Q: The target is a response regulatory domain-containing protein from Pentapetalae, with this sequence: MEGEVDKQNLSGHMKETGNGKSVGGGGAGDGFVDRSKVRILLCDNDAKSSQEVFTLLLKCSYQVTSVRSARQVIDALNADGPEIDIILSEVDIPMTKGMKMLKYIMRDKDLRRIPVIMMSAQDEVSIVVKCLRLGAADYLVKPLRTNELLNLWTHMWRRRRMVCLLLIF

The starting design is a 65-residue minibinder: GFSQYFVLAIKKENGIRRFVHERLLAPNIYPPGSPEQIEEVREFFEEYFRSRGIEFDEVDVDYRN

Folding the sequences together gives this model.
């Protein structure tokens, strides 16, 4: 398959700092990862949306396993957890179940090592913050963009960055 | 101790809000979540996001104990 993506996204609007390595979100400095070896568990209960995201992820060369429910996510993790690198899940599957699933994963010592990225057409700040507080690694607003998906693999290497703001005193 | 903040750069494009986020761990020098601290965090992150080339219409700072 193809190798590294051309990395045009690394120059545009993201200069690296904070993390100190590549740009925020992963950029060119992390360009040694072969995306064709990254295994994504996709969860989206809407057939049209699921197919659109699946197609975009394949265009990015990821390996993708698709499921339609929070229960199927948990079942897949219990059966094949070590073989899943990233979870990309719609929030509204429906929302109470999406939030419960995220919370369950993040409370489990072994499962929480797998980064969970939430996605939704819902762009309400309160929903985004709730997902992040529950431990989601990112929140993407639909329709998704190829550049956002090209950078998903960066979550495999990165722990959450904390910025110590000593100037607030 | 330390307090945690979730900071969002929000860009509205074609009626859709998109987000770039950072998590801040700040020493408890002021009462955590005070209006003064929230404003200082916002101002810091406006410059932080600009210096990284992130476009935004606003920066939202969320604090919960």

How does it sit on the target?

A: Its second strand runs along the target, from around D123 and V141 to the loop holding M162 through L165. The first and third strands meet the target helix bearing V128, V129, L132 and R133, while the binder's helix rests against target V163 and L165. All structures and binding effects here are computed, so experiments might show something different.

Q: Taking that as the template, the best design so far, would L24A hurt the binder's grip?

A: No, it is predicted to improve it. L24, on the second strand, lies against target V163, C164 and L165, whereas alanine only grazes that loop. Binder E22 now reaches target V163 and binder F45 reaches L165, suggesting that a smaller side chain lets its neighbours settle closer. L24A is carried forward.

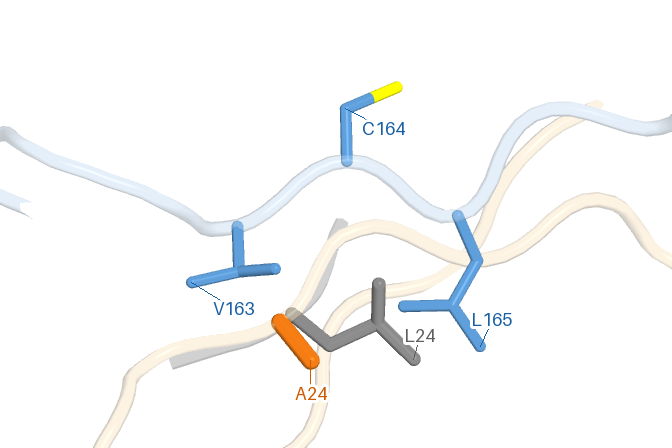
L24A beside target V163, C164 and L165, with the old side chain gray, the new one orange and target residues blue. Here and below, any dashes link polar atoms that lie close in one sampled model; the description keeps to bonds found in a majority of the models.

Q: Would the D62F variant bind less well than this template?

A: Yes, far less well in the prediction. D62, on the third strand, touches target V129 and forms a salt bridge with R133. Phenylalanine contacts both, plus target L132, but cannot pair charges, and the binder adopts a different pose. The added hydrophobic contact seems a poor trade.

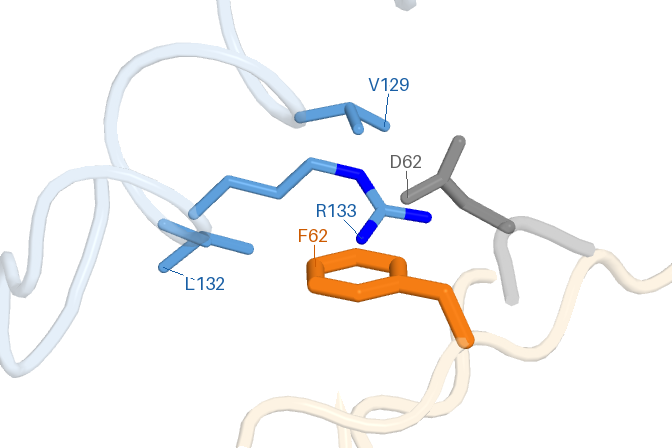
D62F with target V129, L132 and R133.

Q: Is R18Q a gain-of-affinity substitution?

A: No, it reduces predicted affinity. R18, on the second strand, hydrogen-bonds to the backbone of target V141 and P143 and lies against R145 despite their like charges. Glutamine only brushes target V141, R145 and E148. Losing the hydrogen bonds probably outweighs any relief from repulsion.

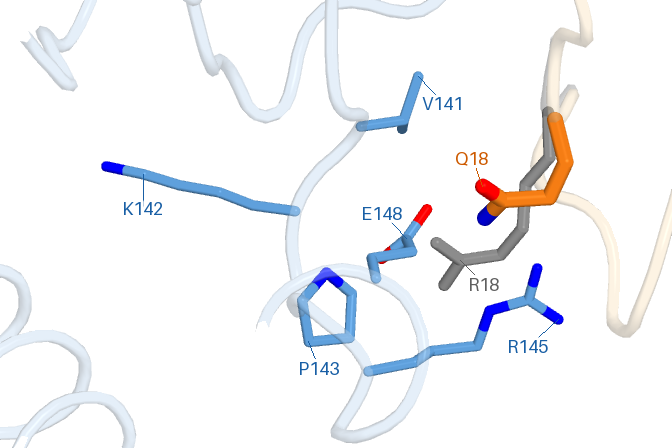
R18Q with target V141, P143, R145 and E148.

Q: Would R18M loosen the binder's hold?

A: Yes, modelled binding weakens sharply, and no reliable pose emerges. Methionine is long and flexible like arginine, but its side chain cannot donate hydrogen bonds to target V141 and P143, which may be what this site needs.

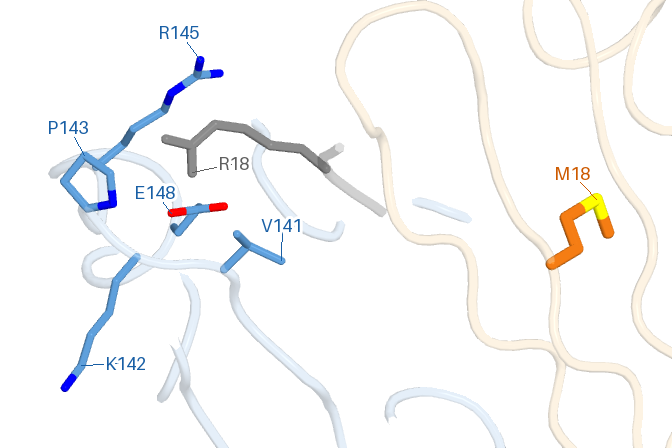
R18M laid onto the template's pose, near target V141, P143 and R145.

Q: Would the I54M variant bind less well than the template?

A: Yes, it is expected to bind much less well. I54 sits in a binder loop with no lasting target contact, yet the methionine variant has no dependable placement. The contacts do not explain this result.

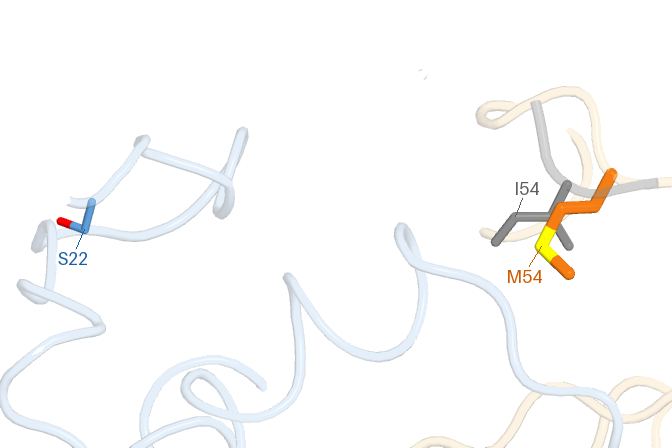
I54M with target S22.

Q: The next step combines F6I and D62F. Does affinity rise?

A: No, computed affinity falls steeply. F6, on the first strand, rests on target L132 and R133, beside the salt bridge from binder D62. With both replaced, the pose is uncertain. D62F is very damaging alone, so this step says little about F6I itself.

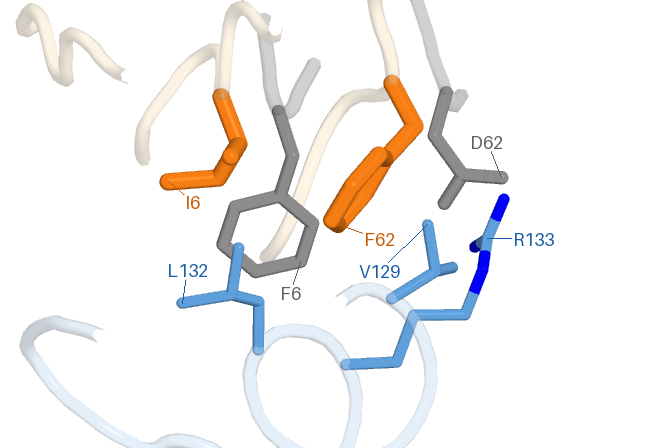
F6I and D62F with target V129, L132 and R133.

Q: Would R17L hurt the binder's grip?

A: Yes, severely, according to the prediction. R17, on the second strand, hydrogen-bonds with target D123 and forms salt bridges to both D123 and E124. The leucine variant finds no clear binding position, plausibly because a nonpolar side chain leaves that acidic loop without its charged partner.

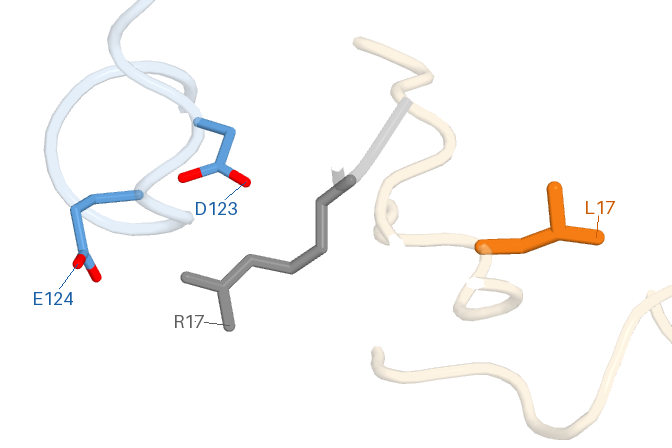
R17L laid onto the template's pose, near target D123 and E124.

Q: Would H21I together with L25E bind less well than the template?

A: Yes, predicted binding is far weaker, with no settled pose. Both sit on the second strand. In the template, H21 touches target L132 and hydrogen-bonds to D138 and the A137 backbone. Binder L25 pairs its backbone with target V163 and L165 and touches C164. Isoleucine removes a polar ring and glutamate brings charge to a hydrophobic stretch, so either could be responsible.

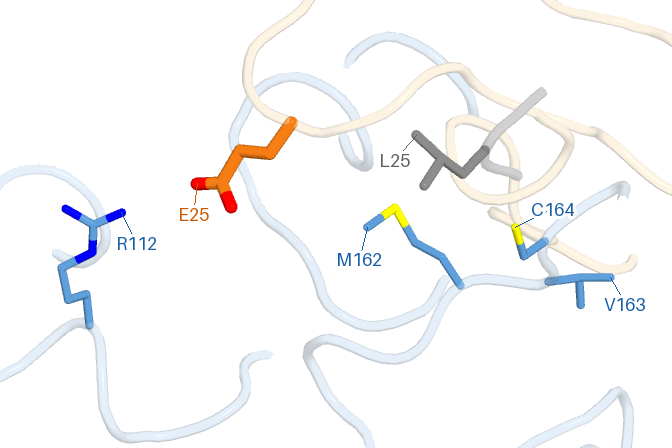
L25E laid onto the template's pose, near target R112, M162, V163 and C164.

Q: Is H21V, on its own, a gain-of-affinity substitution?

A: No, modelled affinity drops greatly, and the binder cannot be placed with confidence. Valine, like isoleucine, cannot reproduce histidine's side-chain hydrogen bonds to target A137 and D138. The position appears to need polar bonding as well as packing.

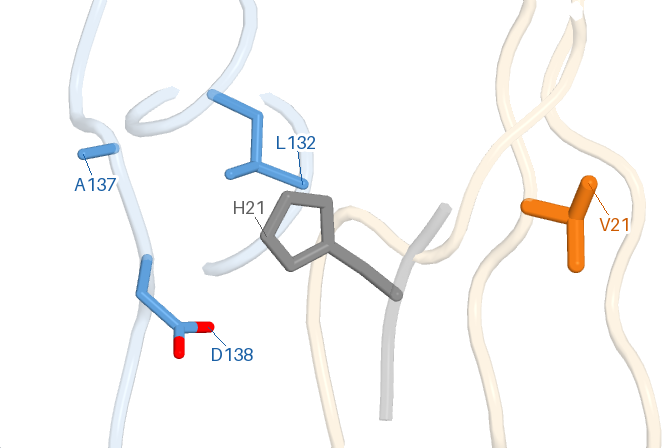
H21V laid onto the template's pose, near target L132, A137 and D138.

Q: Would F19W weaken the hold on the target?

A: Yes, a large loss is predicted. F19, on the second strand, nestles among target D123, V125, V128 and V141. Tryptophan is also aromatic, but it yields no trustworthy pose. Its larger double ring may not fit this valine-lined patch.

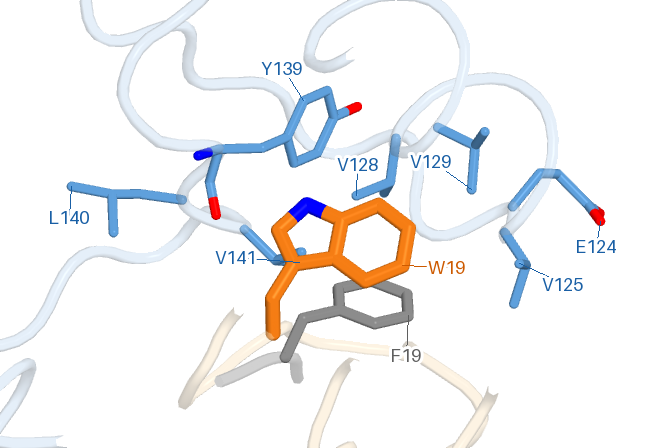
F19W laid onto the template's pose, near target V125, V128, Y139 and V141.

Q: Would the R18Y variant bind less well than the template?

A: Yes, computed binding is much poorer and the pose is unresolved. Tyrosine can donate a hydrogen bond, but its rigid ring is unlikely to meet the backbone of target V141 and P143 as arginine does. Together with glutamine and methionine, it suggests that both reach and donor geometry matter.

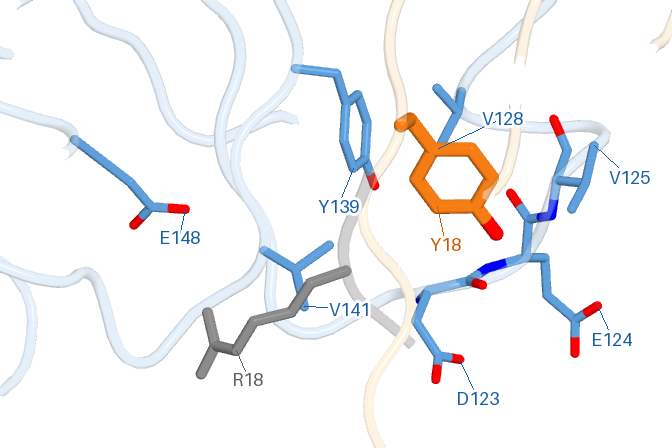
R18Y laid onto the template's pose, near target D123, Y139, V141 and E148.

Q: Do E40M and R64L together raise affinity?

A: Yes, predicted affinity improves. Position 40, on the binder's helix, has no persistent target contact before or after. In the binder's terminal loop, R64 only skims target R133, whereas leucine packs against it. Binder Y48 also gains a hydrogen bond to target R161. A neutral neighbour plausibly suits R133 better than another arginine, though neither substitution is isolated. Both join the template.

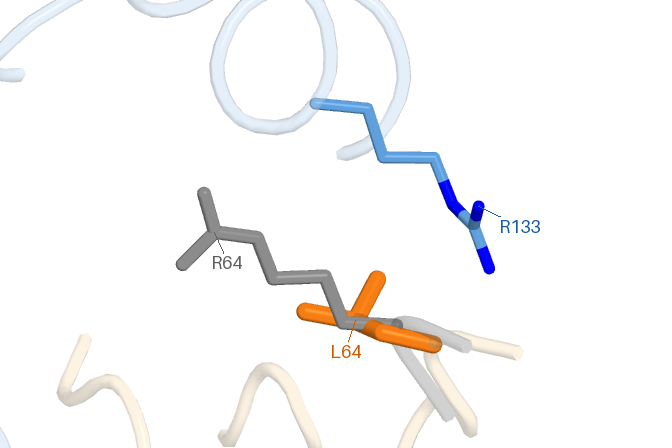
R64L with target R133.

Q: Would F6E with F19E hurt the binder's grip?

A: Yes, it is expected to weaken drastically, and no convincing pose remains. Binder F6 covers target L132 and R133, and binder F19 covers the patch around V125, V128 and V141. Burying carboxylates against largely nonpolar surfaces is probably costly, although their separate effects are unknown.

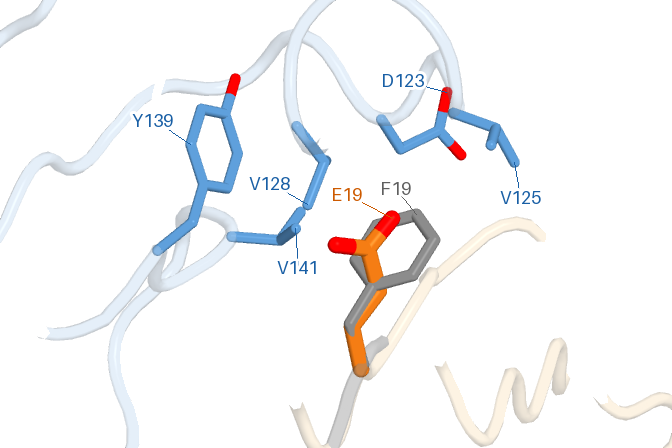
F19E laid onto the template's pose, near target D123, V125, V128 and V141.

Q: Would a variant with L25W and F44Y bind less well than the template?

A: No, about as well in the prediction. W25 keeps leucine's contacts with target M162 and C164 and the backbone hydrogen bonds to V163 and L165. On the binder's helix, F44 touches target V163 and L165, while tyrosine retains only L165. The preserved backbone pairing may explain the tolerance. The template stays as it is.

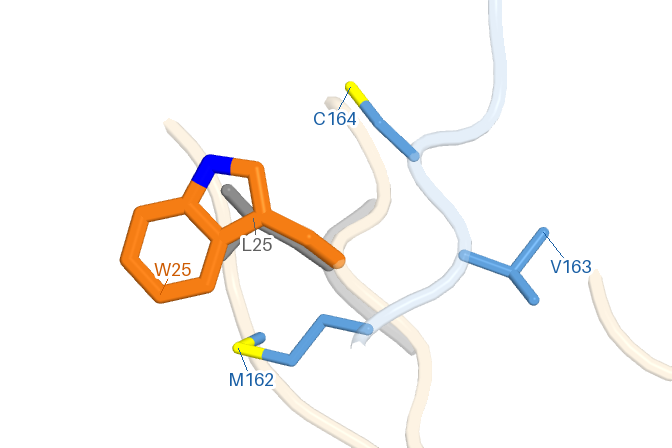
L25W with target M162, V163 and C164.

Q: Is F19V a gain-of-affinity substitution?

A: No, it greatly reduces computed affinity and leaves the pose in doubt. Valine is hydrophobic but probably too short to span target V125, V128 and V141. Since tryptophan also fares badly, the site seems to select for phenylalanine's size and shape.

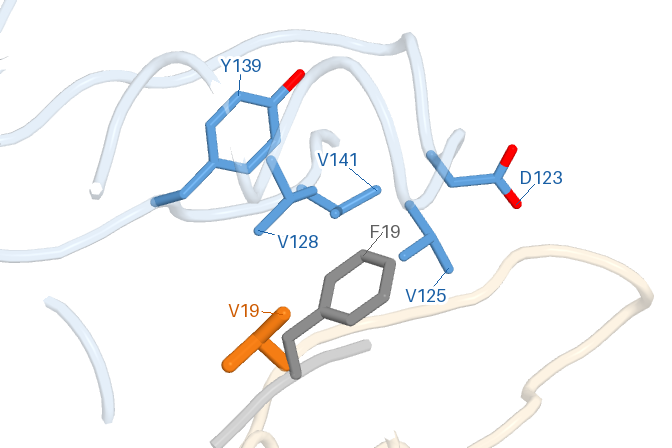
F19V laid onto the template's pose, near target V125, V128 and V141.

Q: Would Y48D loosen the binder's hold?

A: Yes, modelled binding is far weaker, with no reliable placement. In the template, Y48 extends from the binder's helix to touch target V163 and hydrogen-bond with R161. Aspartate could attract an arginine, but it likely lacks the reach, and it has no ring to cover the valine.

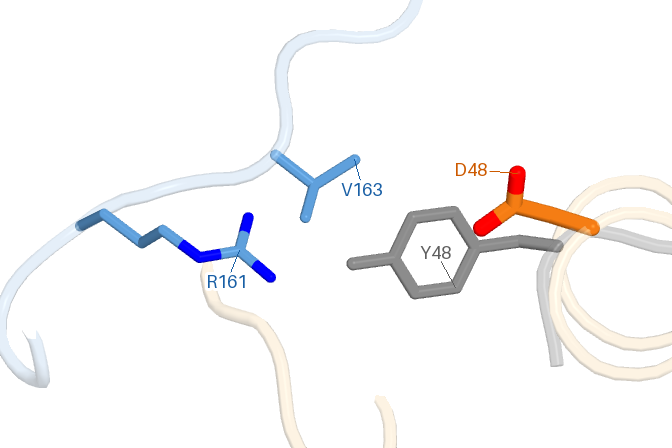
Y48D laid onto the template's pose, near target R161 and V163.

Q: Would F6I without D62F bind less well than the template?

A: No, it is predicted to bind better. Isoleucine keeps the contacts with target L132 and R133. Binder R23 gains a hydrogen bond to the target's L132 backbone, while binder Y48 loses its bond to R161. A more compact hydrophobic side chain may allow a closer fit here. F6I is carried forward, a reminder that a poor pair of substitutions need not condemn both members.

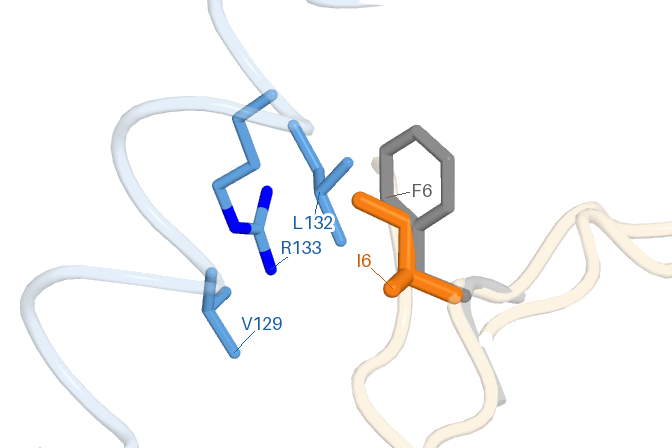
F6I with target V129, L132 and R133.

Q: Does A24R increase affinity?

A: No, expected affinity falls sharply. A24 makes only glancing contact with target V163 and L165, and the arginine variant has no well-defined pose. A long, charged side chain probably fits poorly against this hydrophobic loop.

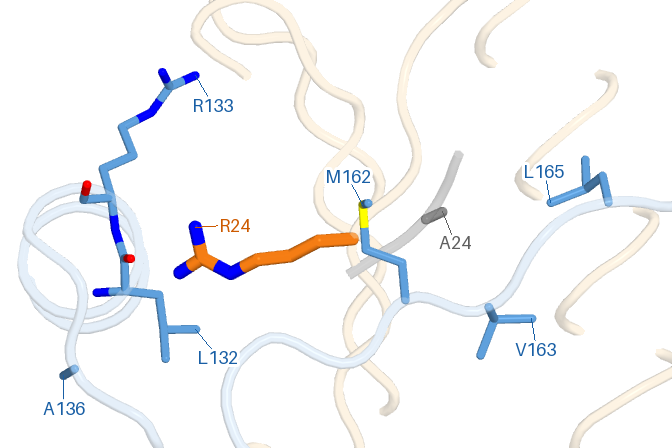
A24R laid onto the template's pose, near target L132, M162, V163 and L165.

Q: Would A24Q hurt the binder's grip?

A: Yes, the predicted loss is large. Glutamine makes no consistent target contact, and the binder shifts. Binder Q4 leaves target M162, binder E22 leaves V163, and binder H21 loses its hydrogen bond to D138. Alanine outranks leucine, arginine and glutamine, which points to limited room here.

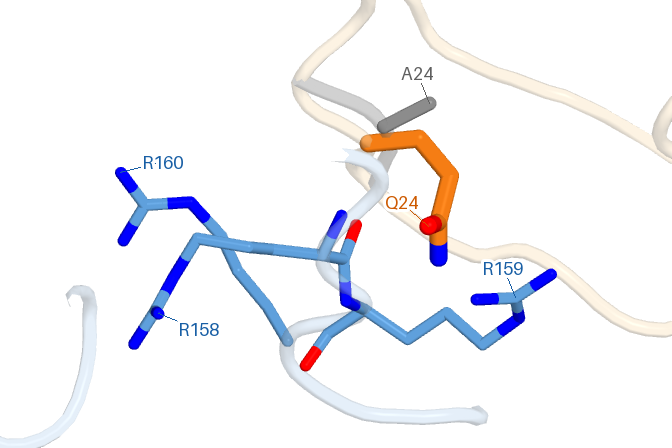
A24Q with the template laid onto the new pose, near target R158, R159 and R160.

Q: Which design ranks best overall?

A: The one carrying F6I, L24A, E40M and R64L. It is predicted to bind far better than the start, with a confidently modelled interface. Its sequence is: GFSQYIVLAIKKENGIRRFVHERALAPNIYPPGSPEQIEMVREFFEEYFRSRGIEFDEVDVDYLN

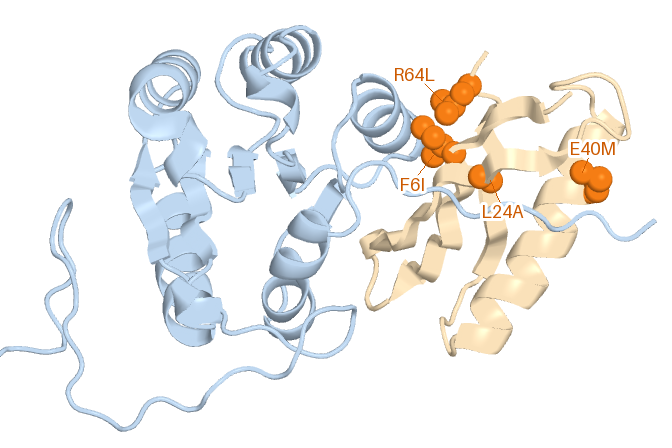
The whole final complex, with the target pale blue, the binder pale orange and side chains that differ from the start as orange spheres.

Q: What does this target want from a binder?

A: The predictions favor an interface carried by the binder's second strand. R17 pairs with the target's acidic D123 and E124, and R18 donates hydrogen bonds to the target backbone at V141 and P143. Binder F19 fits the valine patch, and H21 bonds to target A137 and D138. Further along, a small alanine at 24 is preferred, beside backbone pairing with target V163 and L165 that either leucine or tryptophan at 25 can maintain.

Around that strand, they favor compact, hydrophobic isoleucine at binder position 6 against target L132 and R133, and aromatic residues on the binder's helix, notably Y48, over the target's hydrophobic loop. Aspartate is preferred to phenylalanine at binder position 62, even though its salt bridge is absent from the final design. Leucine at 64 looks useful, but is supported only alongside M40.

They disfavor removing the polar groups at binder positions 17, 18 and 21, resizing F19, and placing long polar side chains at 24. They also favor keeping binder I54, despite its lack of a steady target contact.